# Designing a nanobody against a Lysobacter addiction module protein

Target, the addiction module protein from Lysobacter: MSYFNTLPNAADPHLLTAIIRTAKEECEHATWEELEPVLAEAWEDLRGADEPSWDLVVDEIQQASLATARNEPN

Starting nanobody, numbered sequentially along the chain: QVQLQESGGGLVQAGGSLRLSCAASGSTFRIIFFGWYRQAPGKEREQVAGILGRGITLYADSVKGRFTISRDNDTVYLQMNSLKPEDTAVYYCAAYIVRGGGSGRNPSYWGQGTQVTVSS

Backbone model:
């Protein structure tokens, strides 16, 4: 286990942030059920072939998109 | 039904600039994503730029620093600076939307394209 490198091409942090921010903004106007298919399509279109598919990230994205985050320094 | 109409293409000398526009019209849908794509003769269509939500932007490496995508409601723009002959292509806009009721896969719409020709 300690010799197993993490995937060198994990999810693009920029894409991940973009999807989460978009989902947070759009949940004020649509349900997750309405948004998820559109976000999935955008993810699959924009990700690299060796990056995680939507099925592997959707639960984390949904969780992050519904969180009320106050992660300010100080 | 949503329709996309590109405009602003044309002939420009290398080093010049163009600004493309794409206006969405039609039924009341909310557009989650706009993208600009291009296809040169004999080549596969490639992603150029995308804008998620109201301002999260993504760019192909070949255009970073030269192209800027922006959005105003249901209109998306591509400002193209420092153009090179290799940027010559038909440019397409695409939009992904949120559909109410029976949300299916793949509600994307495409424009018919606008030609950009960059002469050396």
């Amino acid at each position: 286990m300690s010799y197993f490198n993490t995937l060198p091409n994990a999810a693009d942090p920029h894409l991940l942030t973009a999807i989460i921010r978009t989902a947070k903004e759009e949940c004020e106007h649509a349900t997750w059920e309405e948004l998820e298919p559109v976000l999935a399509e955008a993810w699959e279109d924009l990700r690299g072939a060796d990056e995680p598919s939507w099925d592997l990230v959707v639960d984390e994205i949904q969780q992050a998109s519904l969180a009320t985050a106050r992660n300010e320094p100080n | 039904q949503v329709q996309l109409q590109e405009s602003g293409g044309g002939l420009v000398q290398a080093g010049g600039s163009l600004r493309l526009s794409c206006a969405a019209s039609g039924s009341t849908f909310r557009i989650i994503f706009f993208g600009w794509y291009r296809q040169a003769p004999g080549k596969e269509r490639e992603q150029v730029a995308g804008i998620l939500g109201r301002g999260i932007t993504l760019y192909a490496d070949s255009v970073k620093g030269r192209f800027t995508i922006s959005r105003d409601n249901d209109t998306v723009y591509l400002q193209m600076n420092s153009l090179k002959p290799e940027d010559t292509a038909v440019y397409y806009c695409a939009a992904y939307i949120v559909r109410g009721g029976g949300s299916g896969r793949n509600p994307s719409y495409w424009g018919q394209g606008t030609q950009v020709t960059v002469s050396s």

All structures and binding effects here are computed predictions, not measurements.

## The flanks of CDR2 and CDR3

Problem: Binder Arg54 forms a salt bridge with target Glu25, and binder Asn106 grazes target Glu41. What do Arg54Glu and Asn106Glu do?

Solution: Computed binding is about level, so the starting design remains the template, the best design so far. The variant has no reliable pose to explain this.

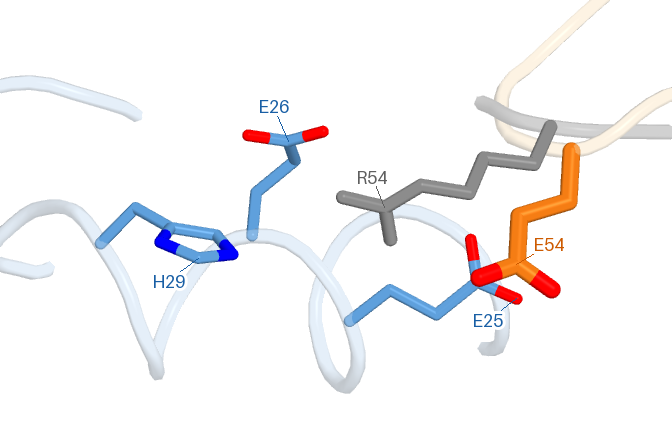
Arg54Glu near target Glu25, Glu26 and His29, with the old side chain gray, the new one orange and target residues blue. In every panel, a dashed line is a polar contact in that particular model; the description keeps to bonds found in a majority of the models.

Problem: What about Arg105Lys and Pro107Tyr, where the arginine has no steady contact and the proline skims target Val38 and Glu41?

Solution: Computed binding goes up, and both mutations enter the template. Lys105 stays unengaged, while Tyr107 rests against target Pro37 and Val38. Covering that nonpolar patch may help, though neither mutation is tried alone.

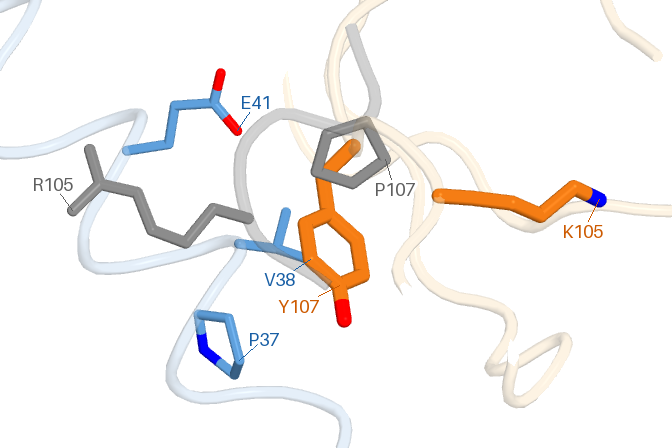
Pro107Tyr and Arg105Lys, with target Pro37, Val38 and Glu41.

Problem: Binder Val98 touches target Leu35 and Val38, and binder Tyr107 covers target Pro37 and Val38. How do Val98His and Tyr107Trp fare?

Solution: The pair comes out behind in the prediction. Trp107 keeps the same partners, while His98 meets target Ala30 and Leu35 but leaves Val38, possibly weakening the hydrophobic fit.

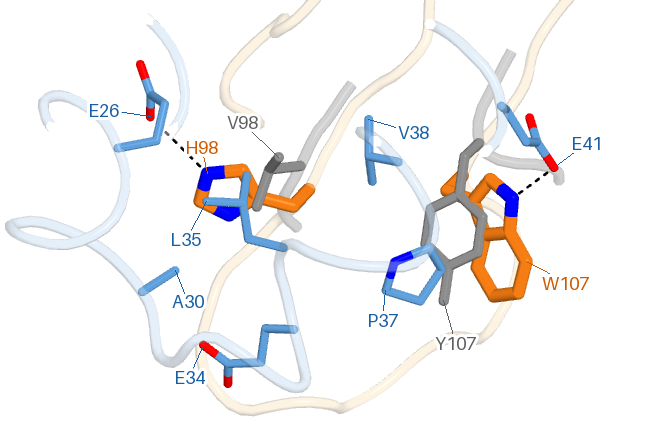
Val98His and Tyr107Trp, with target Ala30, Leu35, Pro37 and Val38.

## Around target Glu25 and Glu26

Problem: Binder Ile32 lies against target Glu26 and Val38, and binder Arg54 pairs with target Glu25. What follows from Ile32Phe and Arg54Tyr?

Solution: The variant is predicted to bind worse. Its placement is uncertain, so crowding at 32 or a lost charge pair at 54 can only be guessed at.

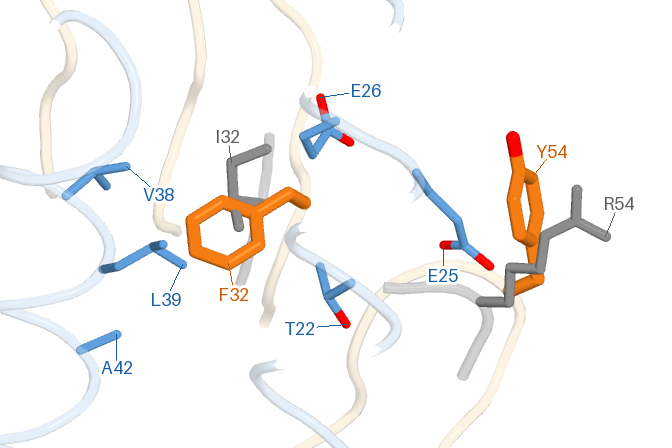
Ile32Phe and Arg54Tyr, with target Glu25, Glu26 and Val38.

Problem: Binder Ile32 and Tyr107 both touch target Val38. What happens with Ile32Met and Tyr107Leu?

Solution: Computed binding goes down, and no dependable pose emerges. Both replacements are hydrophobic, which hints that shape also matters.

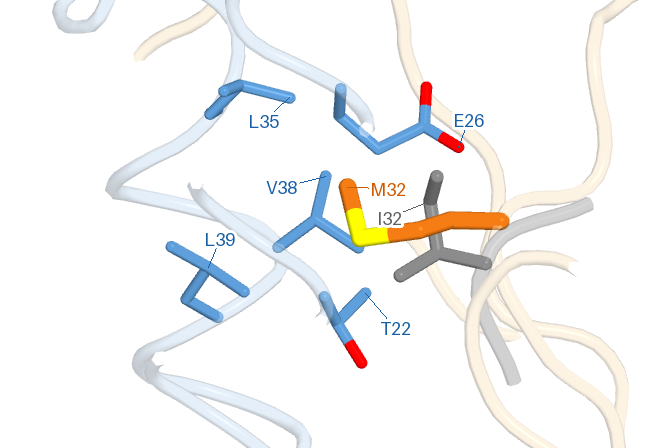
Ile32Met, with target Glu26, Leu35 and Val38.

Problem: What is the effect of Arg30Ala, at an arginine that forms a salt bridge with target Glu26 and leans on target His29?

Solution: This single mutation is predicted to be damaging. The pose is unresolved, but alanine plausibly lacks the reach and charge to engage those residues.

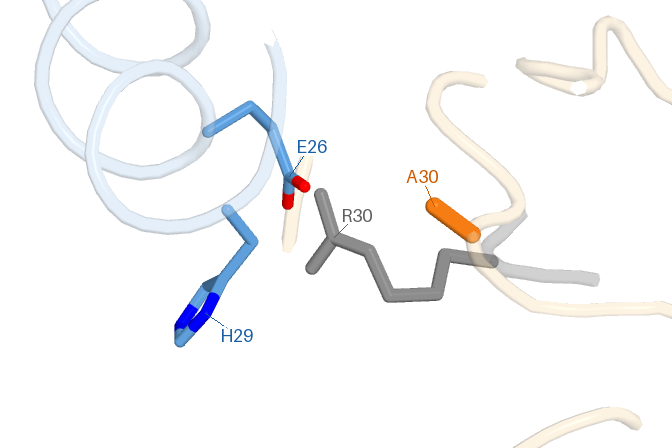
Arg30Ala, with target Glu26 and His29.

Problem: Binder Arg30 and Arg54 pair with target Glu26 and Glu25, respectively. How do Arg30Ser and Arg54Lys compare?

Solution: They fall behind in the prediction. Ser30 hydrogen-bonds to Glu26 and Lys54 only brushes Glu25, probably a poor trade for the salt bridges.

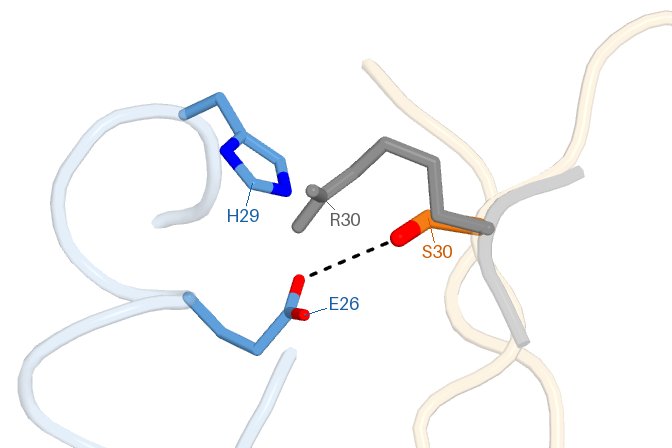
Arg30Ser, with target Glu26 and His29.

## The target helix from Glu34 to Leu46

Problem: What does Val98Tyr do where the valine nestles against target Leu35 and Val38?

Solution: Computed binding drops. Tyr98 reaches target Ala30 and Glu34, hydrogen-bonding to the latter, but leaves both of the valine's partners. In this template, the new contacts apparently do not repay that loss.

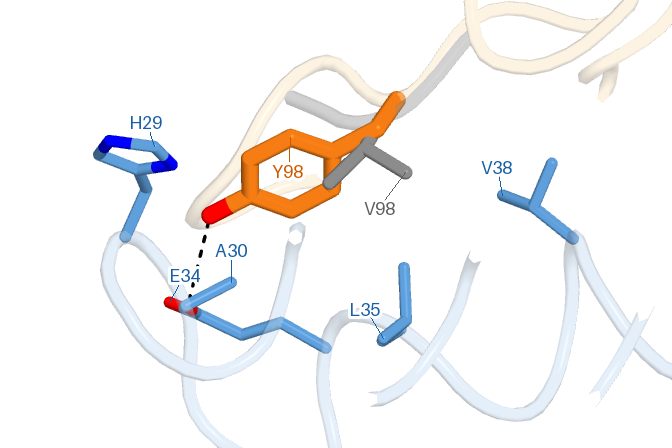
Val98Tyr, with target Ala30, Glu34, Leu35 and Val38.

Problem: Binder Leu58 touches target His14, Leu15 and Leu46. Binder Tyr96 lies along target Glu41, Ala42 and Asp45, hydrogen-bonding to Asp45. What comes of Leu58Lys and Tyr96Lys?

Solution: The pair is predicted to be advantageous and joins the template. Lys96 keeps the tyrosine's neighbors and forms salt bridges with Glu41 and Asp45. Lys58 stays against Leu46 and hydrogen-bonds to the Asp45 backbone. Positive charge likely suits this acidic stretch, though the credit cannot be divided.

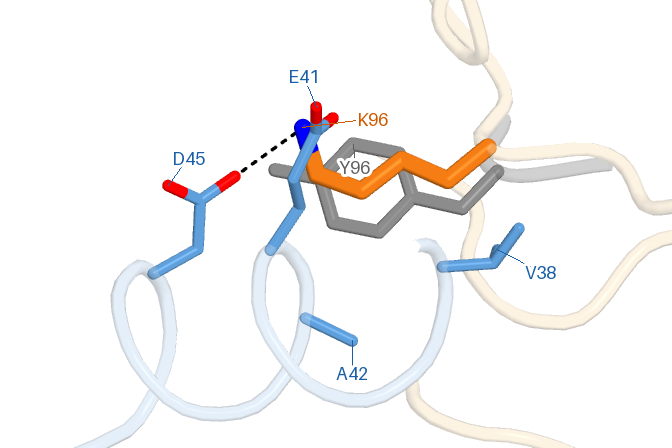
Tyr96Lys, with target Glu41, Ala42 and Asp45.

Problem: Binder Arg30 engages target Glu26 and His29, and binder Val98 touches target Leu35 and Val38. What about Arg30Asn and Val98Glu?

Solution: The variant is predicted to bind far worse, with no trustworthy pose. Removing a positive charge and adding a negative one near target Glu26 and Glu34 may be unfavorable.

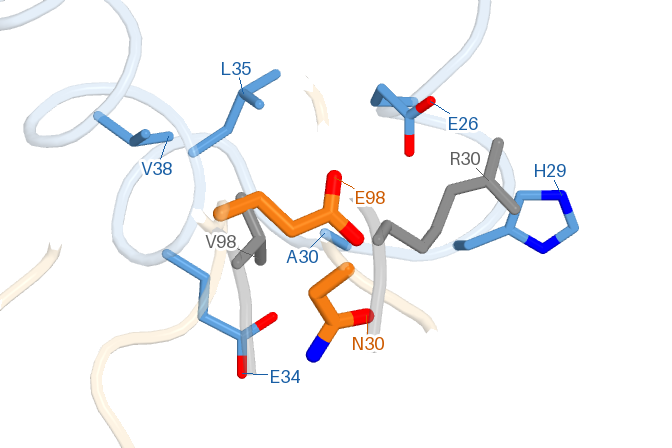
Val98Glu and Arg30Asn, with target Glu26, His29, Glu34, Leu35 and Val38.

Problem: Binder Leu52 sits against target Ala18, Ile19 and Leu46, and binder Ser108 hydrogen-bonds to target Glu41. How do Leu52Tyr and Ser108Pro fare?

Solution: Computed binding goes down sharply. The pose shifts, and Tyr52 leaves Ala18 and Ile19 to lie on target Ala42 and Leu46, hydrogen-bonding to Asp45. Pro108 loses the bond to Glu41. The ring may be too large for the leucine's niche, but either mutation could be responsible.

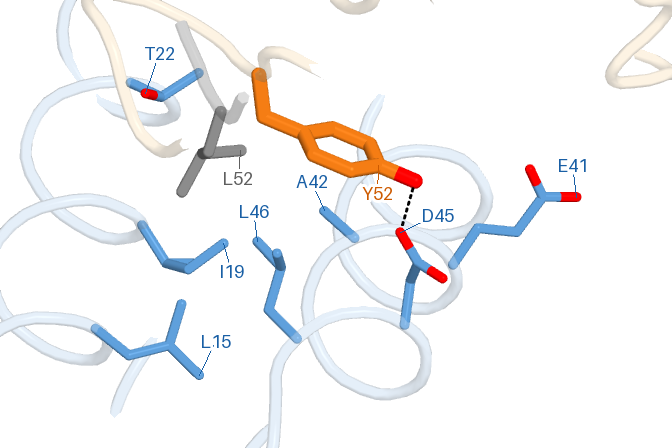
Leu52Tyr, with target Ile19, Ala42, Asp45 and Leu46.

## Across the three loops

Problem: Binder Ile56 contacts target His14, Leu15 and Ala18. What does Ile56Tyr do?

Solution: It comes out ahead in the prediction and is carried forward. Tyr56 keeps those contacts, reaches target Leu46 and hydrogen-bonds to target Asp12. The ring likely preserves the packing while its hydroxyl reaches a polar partner.

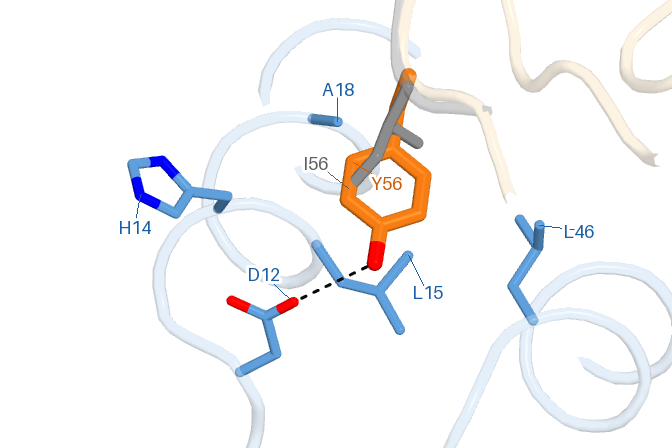
Ile56Tyr, with target Asp12, His14, Leu15, Ala18 and Leu46.

Problem: Binder Arg30 pairs with target Glu26, and binder Tyr107 spans target Pro37, Val38 and Glu41. What follows from Arg30His and Tyr107Arg?

Solution: Predicted binding is worse. His30 touches target Glu26 and His29 without a salt bridge, and Arg107 finds no lasting partner. Either loss could matter.

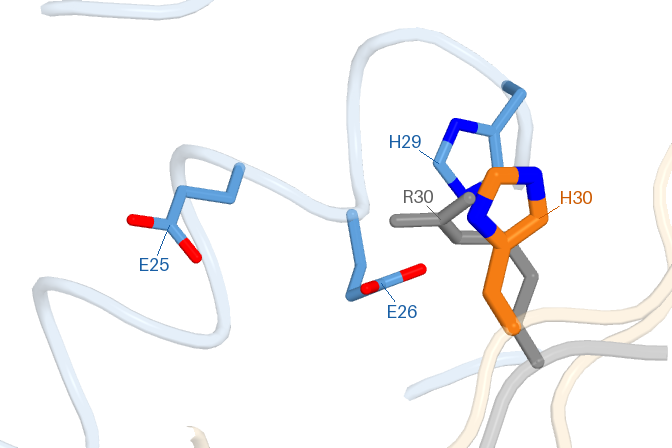
Arg30His, with target Glu25, Glu26 and His29.

Problem: Binder Phe33 covers target Ala42, Asp45 and Leu46, and binder Val98 meets target Leu35 and Val38. What happens with Phe33Ala and Val98Tyr?

Solution: Computed binding goes up, and both enter the template. Ala33 only grazes Ala42 and Leu46. Tyr98 contacts target Ala30 and Glu34 and, unlike in its earlier round, retains Leu35. Binder Gln47 gains a hydrogen bond to the Asp45 backbone. The smaller residue at 33 may let the tyrosine settle differently, but the template has also changed since that round.

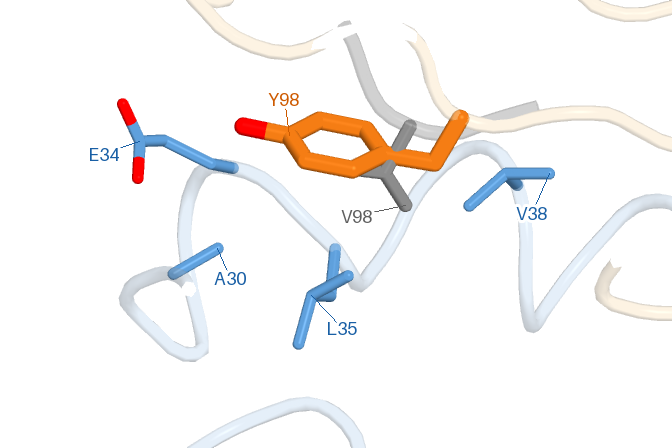
Val98Tyr, with target Ala30, Glu34, Leu35 and Val38.

Problem: Binder Ile32 touches target Glu26 and Val38, and binder Tyr107 touches target Pro37, Val38 and Glu41. What do Ile32Pro and Tyr107Lys do?

Solution: Together they are predicted to be damaging. Pro32 keeps only Val38, and Lys107 makes no stable contact. As with arginine, a flexible charged chain seems a poor substitute for the ring at 107.

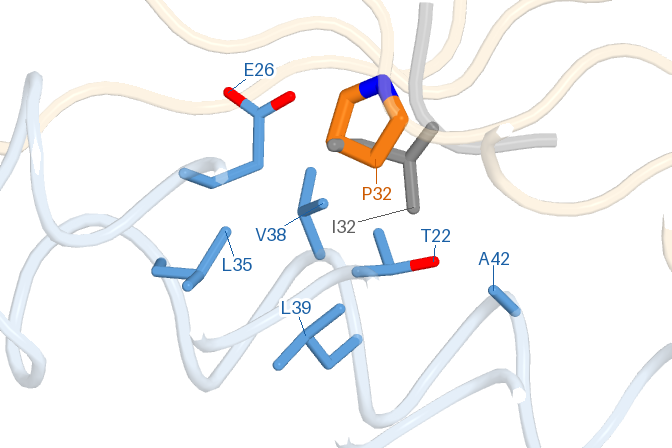
Ile32Pro, with target Glu26, Leu35 and Val38.

## CDR2 near target Leu46

Problem: Binder Leu52 contacts target Ala18, Ile19 and Leu46, while binder Gly53 skims target Thr22. What about Leu52Tyr with Gly53Phe?

Solution: The pair lands far behind in the prediction. Tyr52 again moves toward target Ala42 and Asp45, and Phe53 takes over Ala18 and Ile19. Binder Gln47 and Lys58 lose backbone hydrogen bonds to target Asp45 and Arg47, respectively. The added bulk may disturb the neighboring fit.

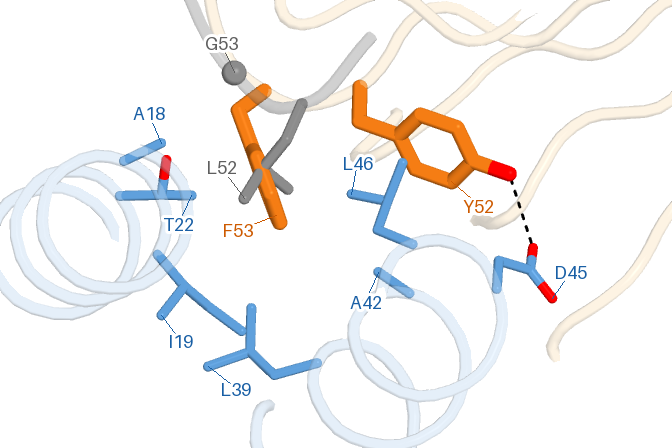
Leu52Tyr and Gly53Phe, with target Ala18, Ile19, Thr22, Ala42, Asp45 and Leu46.

Problem: Binder Gly50 makes only glancing contact with target Leu46. What is the effect of Gly50Leu?

Solution: It is predicted to be tolerated, with about equal binding, and the template stays. Leu50 rests on target Asp45 and Leu46, but the contacts do not explain why this brings no gain.

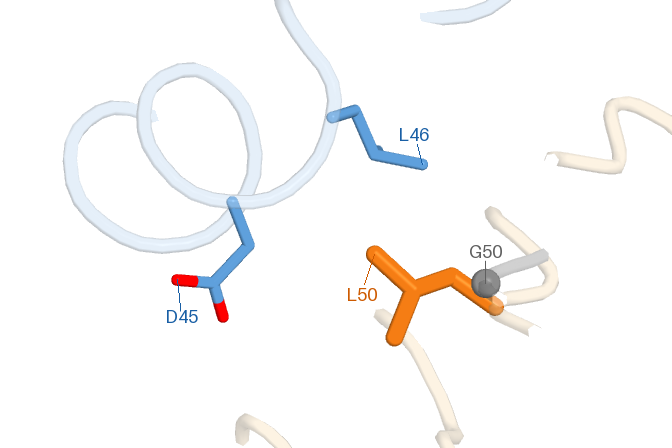
Gly50Leu, with target Asp45 and Leu46.

## What this target wants from a binder

The best design carries Phe33Ala, Ile56Tyr, Leu58Lys, Tyr96Lys, Val98Tyr, Arg105Lys and Pro107Tyr. It is predicted to bind far better than the start, with a confidently modelled interface.

Final sequence: QVQLQESGGGLVQAGGSLRLSCAASGSTFRIIAFGWYRQAPGKEREQVAGILGRGYTKYADSVKGRFTISRDNDTVYLQMNSLKPEDTAVYYCAAKIYRGGGSGKNYSYWGQGTQVTVSS

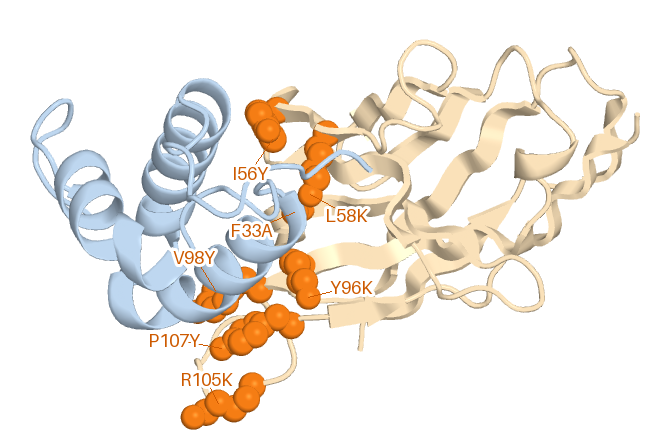
The final complex, with the target pale blue, the binder pale orange and side chains that differ from the start as orange spheres.

The predictions favor positive side chains at the target's acidic sites: binder Arg30 at Glu26, Lys96 at Glu41 and Asp45, and Lys58 at the backbone of Asp45 and Arg47. Binder Arg54 pairs with target Glu25 but lies near the like-charged target Arg21, and its value is less certain. Binder Gln47 and Ser108 add hydrogen bonds.

Binder tyrosines are favored at 56, over target Asp12 to Ala18, and at 107, over target Pro37 and Val38. Tyrosine at 98 comes out ahead only in the later template, alongside Ala33. Aliphatic side chains appear to suit binder Ile32, against target Val38, and binder Leu52, against target Ala18, Ile19 and Leu46.

The predictions argue against replacing binder Arg30. On evidence from paired mutations only, they also discourage replacing Ile32 or Tyr107, putting rings at 52 and 53, glutamate at 98, or proline at 108.